# Minibinder mutants against a bacterial MmcQ/YjbR family DNA-binding protein

Target sequence: MRVVEARRLLLKLSNVTEGRSYGMPSFLLNGRFLARFRDDDTVLVLQLATISERDVLMELDPRAFFFTEHYRDYPAVLVRLAEVARPLLIDVVTEAWRHVASLPPPRPRKKPARGRKRGERSRGRDSHSEGRG

Starting binder sequence: MSEFERELERHLEAHEREVARIKAEAEAAGEINYAALVKAFLRLIDKADDAVDKHEDLAERGEDDSGYTDDEFDEVARQYAKRGMALVKEAVA

In silico complex, binder last:
């Protein structure tokens, strides 16, 4: 799929807006990260419900779906837009949207200056934030 | 065949029926339902993981009839998962 088409797909989803996550341009849903492009718009980073869902997608189409070490413990999948079948990407993006839309509103803020562990968040949906890094 | 393997076989058969239903519905709708197929496979994985946990506990109590180690329980479950994924791949071919 071309990046223009993927961008249109994301913006057609209800309540999806462009904003910033972790200082990078991103697509947000209800203040939460949904997706972002990277690698000169050749790769889509997509929020998932679980790491297991990523594993299934990678098994289904290993040319299109992958992750890098940065995302090992975070439920996101990386998608090669040139390799993914268009109907598959539409379904996966729609399911990601449905998952994020089902989450309760994010808490107003985190307390400052707490020694934080990178959460090995198999659940990912309840605590991922740009401030963690 | 151990009770562990009989349990995995029952889950695979239920998965096969679910995939067949999703395929029939997709044919009627004129489009593949990838989301439903992914969810069906995730359910199979959950059932297989539950079966591994159960039978590892039985093995610790000397009540498992397979004689498998923990690594062997995992490997057998992976073979059933591989068969389950093959059904999904066939449904989207």

All structures and binding effects described here are predicted by computation, and none has been measured.

## The binder's loop and helices 2 and 3

Does mutating binder glutamate 31 to arginine improve recognition of the target?

Result: No, predicted recognition worsens greatly. Glu31 sits in a loop with no steady target contact, and the mutant cannot be placed reliably on the target. The contacts do not explain the loss.

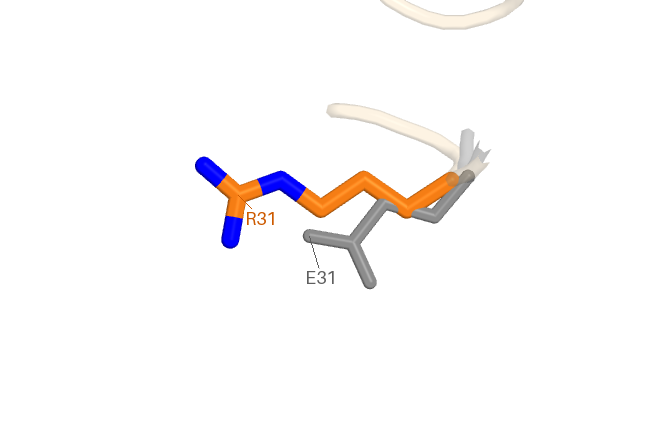
Binder glutamate 31 (gray) to arginine (orange), overlaid on the earlier pose, with target residues, elsewhere blue, too distant to be drawn. Only one of the repeated predictions is pictured each time, with dashes for its possible hydrogen bonds; the text follows the consensus of the predictions, so the two can differ.

Is binder leucine 42 to arginine affinity-enhancing, affinity-reducing or neutral?

Result: Strongly affinity-reducing, as modelled. Leu42, on helix 2, rests against target Ser52, Glu53 and Val56, whereas the mutant has no dependable binding position. A long, charged side chain probably suits this spot poorly, even with an acidic neighbour.

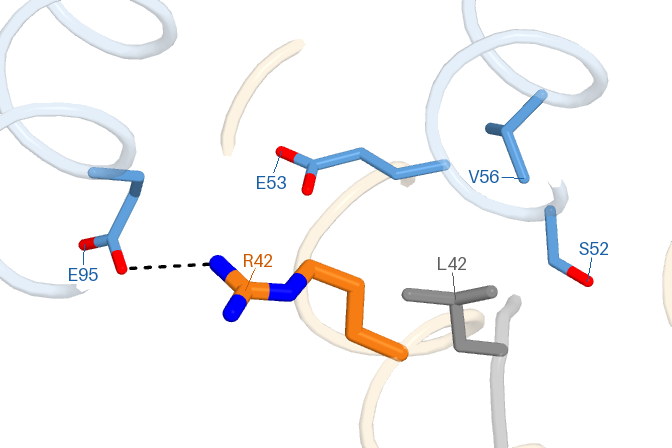
Binder leucine 42 to arginine, with target Ser52, Glu53, Val56 and Glu95.

With binder methionine 85 to asparagine, is binding tightened or loosened?

Result: Greatly loosened, the prediction suggests. Met85, on helix 3, lies against target Glu59 and Leu60, and no convincing complex emerges with asparagine. It is probably too short and polar to fill that space.

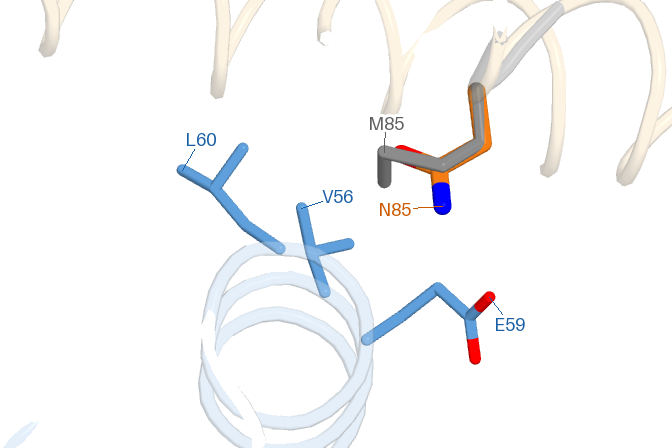
Binder methionine 85 to asparagine, overlaid on the earlier pose, with target Val56, Glu59 and Leu60.

Is binding lost with binder tyrosine 34 to histidine?

Result: Yes, predicted binding declines. Tyr34, on helix 2, covers target Pro87, Leu88 and Asp91 and makes a backbone hydrogen bond to Asp91. Histidine keeps these contacts and adds another hydrogen bond to Asp91, but the binder shifts. The smaller, more polar ring may cover the patch less well.

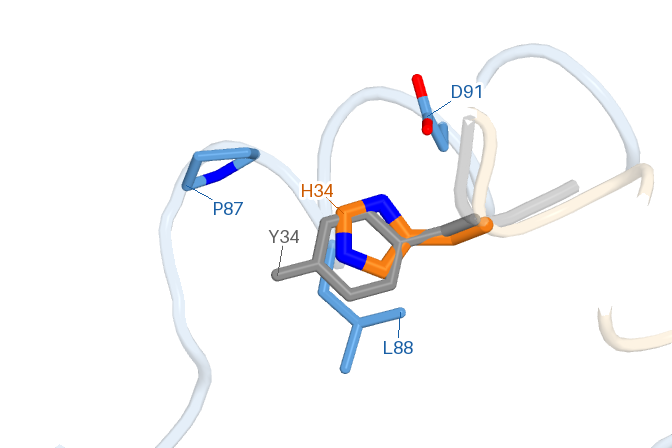
Binder tyrosine 34 to histidine, with target Pro87, Leu88 and Asp91.

Would mutating binder tyrosine 34 to tryptophan give a stronger or weaker binder?

Result: Much weaker, by prediction. Tyrosine's fit against target Pro87, Leu88 and Asp91 gives way to an uncertain placement. Taken with histidine, this suggests that ring size and shape matter beyond aromatic character alone.

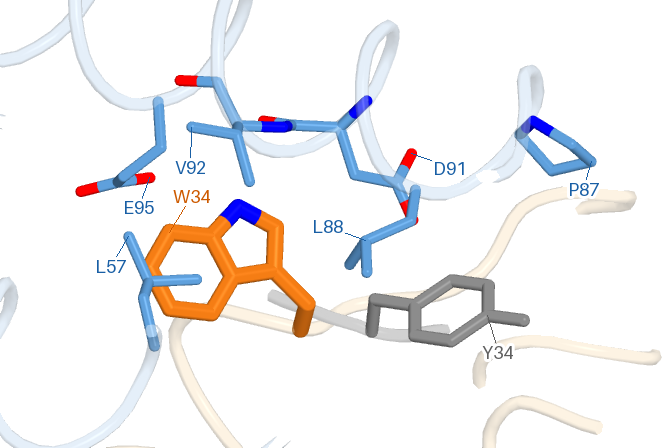
Binder tyrosine 34 to tryptophan, with target residues including Pro87, Leu88 and Asp91.

Does binder methionine 85 to proline improve recognition?

Result: No, computed recognition worsens sharply, and the mutant finds no reliable position. Proline lacks methionine's reach toward target Glu59 and Leu60 and, having no backbone amide hydrogen, may also distort helix 3.

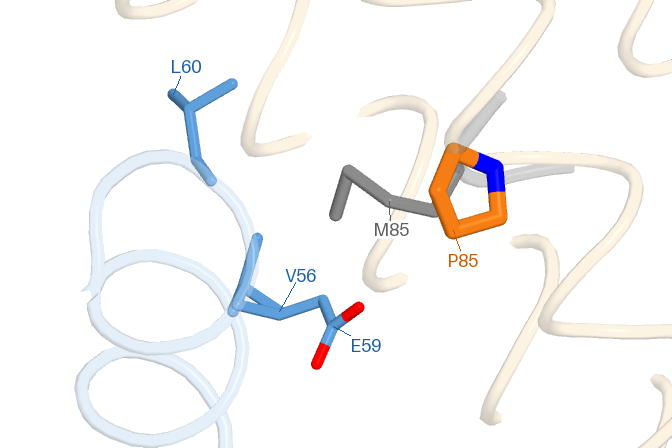
Binder methionine 85 to proline, overlaid on the earlier pose, with target Val56, Glu59 and Leu60.

## The middle of helix 2 and the loop

How would you classify binder valine 38 to isoleucine: affinity-enhancing, affinity-reducing or neutral?

Result: Strongly affinity-enhancing in the prediction, and this mutant becomes the running best. Val38 contacts target Val56, while Ile38 meets target Leu60. Isoleucine keeps valine's branching and adds one carbon, which plausibly reaches farther across this hydrophobic surface.

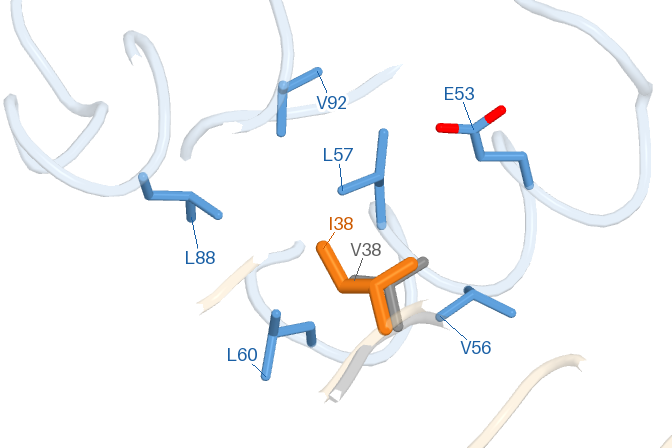
Binder valine 38 to isoleucine, with target residues including Val56, Leu57 and Leu60.

With binder leucine 42 to histidine, is binding tightened or loosened?

Result: Loosened considerably, as computed. Leucine fits against target Ser52, Glu53 and Val56, but histidine leaves the complex poorly defined. As with arginine, a polar group seems a poor substitute for a branched hydrocarbon.

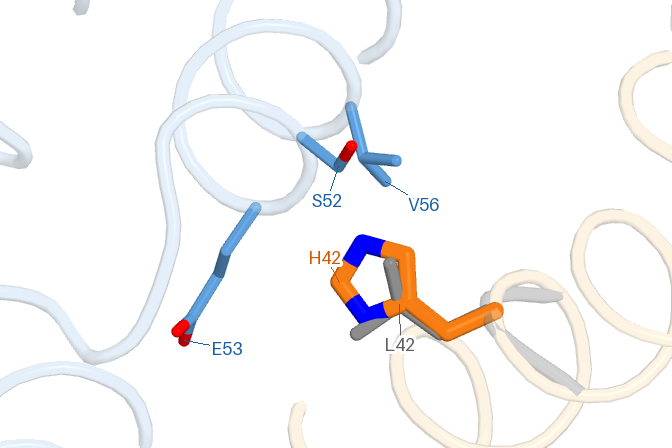
Binder leucine 42 to histidine, overlaid on the earlier pose, with target Ser52, Glu53 and Val56.

Is binding lost with binder glutamate 31 to arginine, now alongside Ile38?

Result: No, predicted binding is gained, and Arg31 joins Ile38 in the running best. Glutamate has no steady contact, while arginine grazes target Asp91. A positive charge may suit this acidic region, but so faint a contact does not explain why the same mutation hurts the starting design. Its effect evidently depends on the rest of the binder.

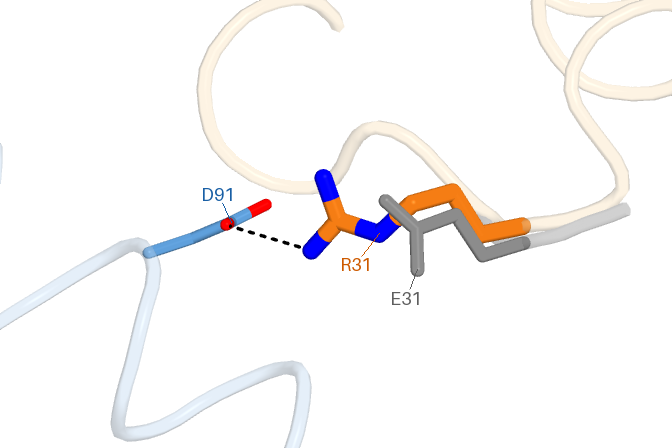
Binder glutamate 31 to arginine, with target Asp91.

## Along helices 2 and 3

Would mutating binder methionine 85 to leucine give a stronger or weaker binder?

Result: Weaker, as modelled. Both side chains lean on target Glu59, and binder Ile38 gains contact with target Val56, so the contacts reveal no obvious loss. With asparagine and proline also faring worse, methionine's length and flexibility may be what counts.

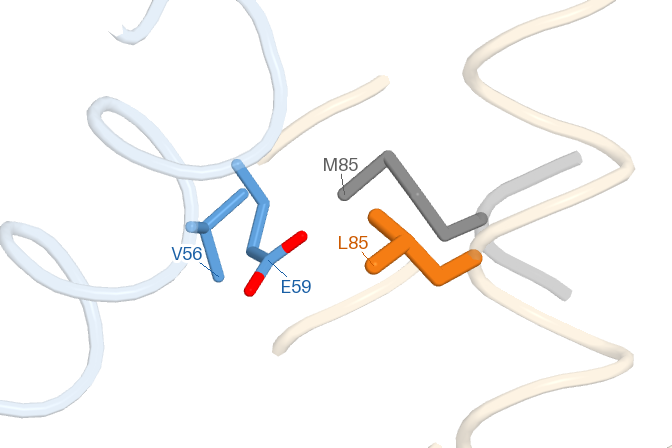
Binder methionine 85 to leucine, with target Val56 and Glu59.

Does binder tyrosine 34 to arginine improve recognition?

Result: No, predicted recognition is far worse. Arginine retains tyrosine's contacts with target Pro87, Leu88 and Asp91, and binder Ile38 picks up target Val56. However, binder Ala35 loses both its packing and its backbone hydrogen bond with target Asp91. Tyrosine's shape may help seat this whole turn of helix.

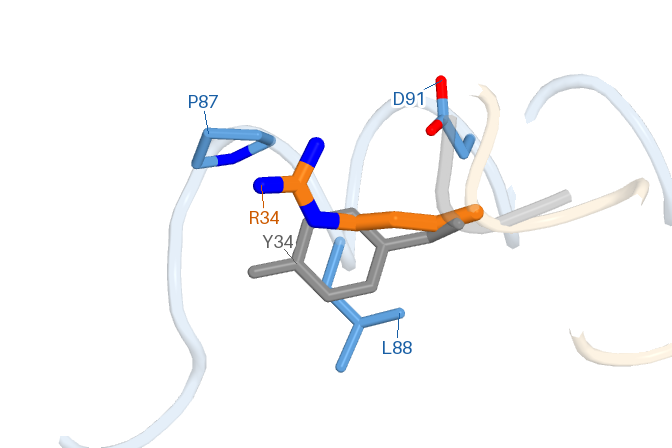
Binder tyrosine 34 to arginine, with target Pro87, Leu88 and Asp91.

Is binder aspartate 49 to glutamate affinity-enhancing, affinity-reducing or neutral?

Result: Neutral in the prediction, so the running best keeps Asp49. Neither residue at this helix 2 position touches the target consistently, and the charge is unchanged, which likely explains the indifference.

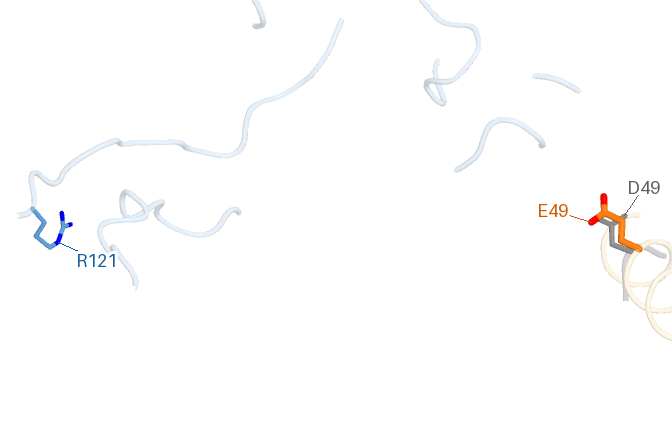
Binder aspartate 49 to glutamate, with target Arg121.

With binder valine 88 to alanine, is binding tightened or loosened?

Result: Loosened, by the look of the model. Val88, on helix 3, brushes target Leu60, while alanine makes no lasting contact. Binder Ile38 trades target Leu60 for Leu57, and binder Ala35 loses its packing and backbone hydrogen bond with target Asp91. Valine may therefore brace the interface despite touching little of it.

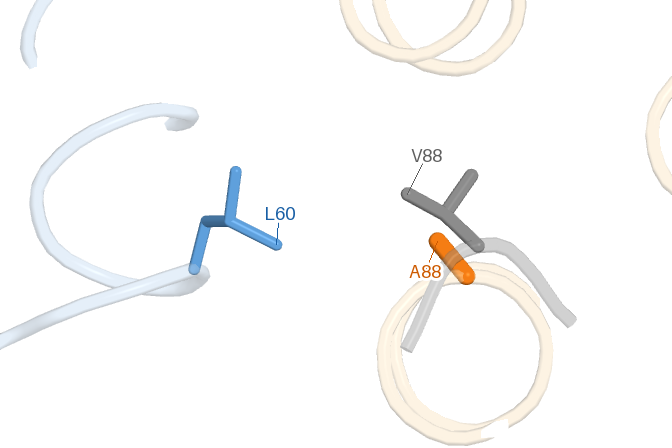
Binder valine 88 to alanine, with target Leu60.

## The contact face of helix 2

Is binding lost with binder alanine 35 to tyrosine?

Result: Yes, computed binding declines. Ala35 nestles against target Asp91 and Glu95, with a backbone hydrogen bond to Asp91. Tyrosine also reaches target Glu53 and Val92 and hydrogen-bonds to Glu53, but the backbone bond disappears and binder Lys39 stops packing against target Glu95. The added bulk probably disturbs a close fit.

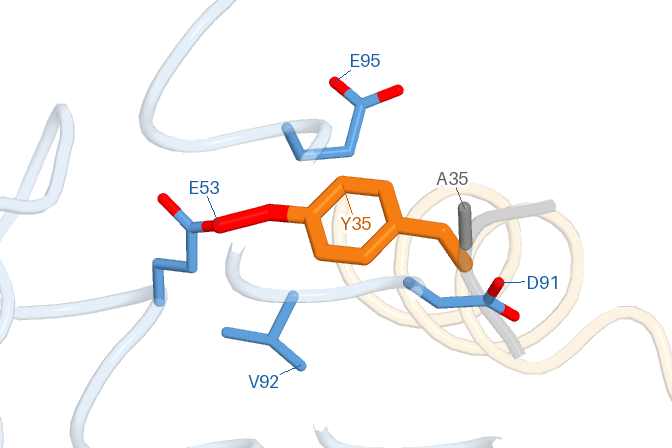
Binder alanine 35 to tyrosine, with target Glu53, Asp91, Val92 and Glu95.

Would mutating binder leucine 42 to asparagine give a stronger or weaker binder?

Result: Much weaker, by prediction. Leucine's packing against target Ser52, Glu53 and Val56 dwindles to glancing contact with the latter two. Binder Lys39 loses its packing with target Glu95, and binder Lys89 its salt bridge to target Glu59. Like arginine and histidine, asparagine points to a need for nonpolar bulk here.

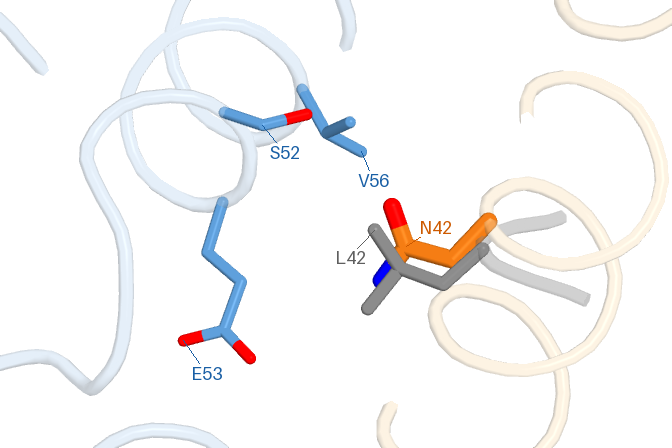
Binder leucine 42 to asparagine, with target Ser52, Glu53 and Val56.

Does binder isoleucine 38 to glutamate improve recognition?

Result: No, modelled recognition deteriorates severely. Isoleucine sits against target Leu60, whereas glutamate yields no trustworthy arrangement. Burying a charge against hydrophobic residues is the likely cost.

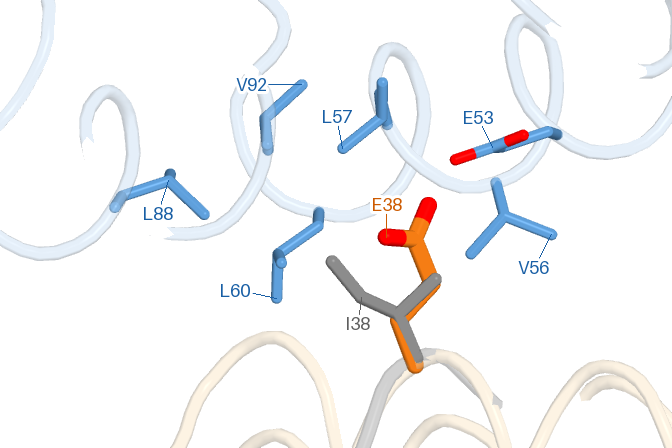
Binder isoleucine 38 to glutamate, overlaid on the earlier pose, with target residues including Val56, Leu57 and Leu60.

How would you classify binder alanine 35 to aspartate: affinity-enhancing, affinity-reducing or neutral?

Result: Strongly affinity-reducing, as computed, with the binder's placement left uncertain. Aspartate is larger than alanine and would sit beside target Asp91 and Glu95, so charge repulsion probably adds to crowding.

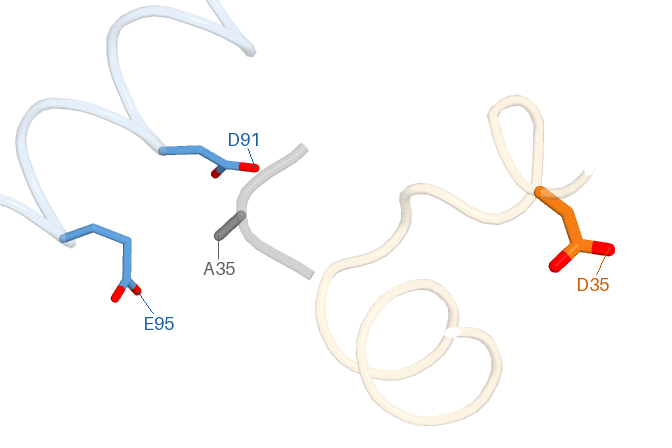
Binder alanine 35 to aspartate, overlaid on the earlier pose, with target Asp91 and Glu95.

With binder phenylalanine 41 to glutamine, is binding tightened or loosened?

Result: Tightened, the prediction suggests, and Gln41 enters the running best. Both residues contact target Val56. Binder Ile38 gains target Leu57 and binder Met85 gains target Val56, although binder Lys89 loses its salt bridge to target Glu59. Removing the bulky ring may let its neighbours settle closer.

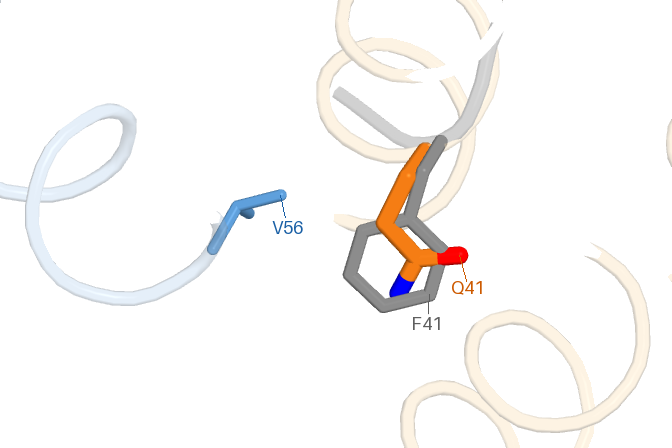
Binder phenylalanine 41 to glutamine, with target Val56.

## The whole interface

The best design overall carries glutamate 31 to arginine, valine 38 to isoleucine and phenylalanine 41 to glutamine. It ranks far above the start in the predictions, and its interface is modelled with confidence.

Final binder sequence: MSEFERELERHLEAHEREVARIKAEAEAAGRINYAALIKAQLRLIDKADDAVDKHEDLAERGEDDSGYTDDEFDEVARQYAKRGMALVKEAVA

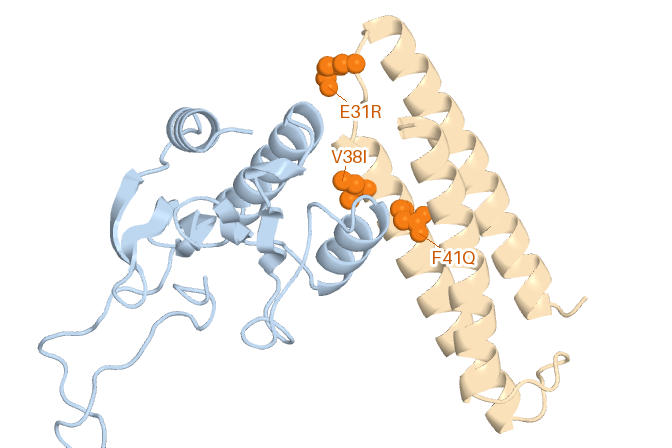
The final complex, with the target pale blue, the binder pale orange and the mutated side chains Arg31, Ile38 and Gln41 as orange spheres.

The predictions favor a binder that covers target Val56, Leu57 and Leu60 with well-fitted nonpolar side chains: Ile38 and Leu42 on helix 2, and the long, flexible Met85 on helix 3. Beside them, the binder does better with glutamine than phenylalanine at 41, and with valine than alanine at 88.

On the other side of the site, the predictions favor binder Tyr34 against target Pro87, Leu88 and Asp91, and the small binder Ala35 against target Asp91 and Glu95, both with backbone hydrogen bonds to Asp91. Binder Lys39 forms a salt bridge with target Glu95, though close to the like charge of target Arg98, and binder Lys89 hydrogen-bonds to the backbone of target Glu59. Neither lysine is tested by mutation. Binder Arg31 helps only in the design that already has Ile38.

In the binder, the predictions argue against polar or charged residues at 42, acids at 35 or 38, bulk at 35, shorter side chains at 85, and histidine, tryptophan or arginine at 34.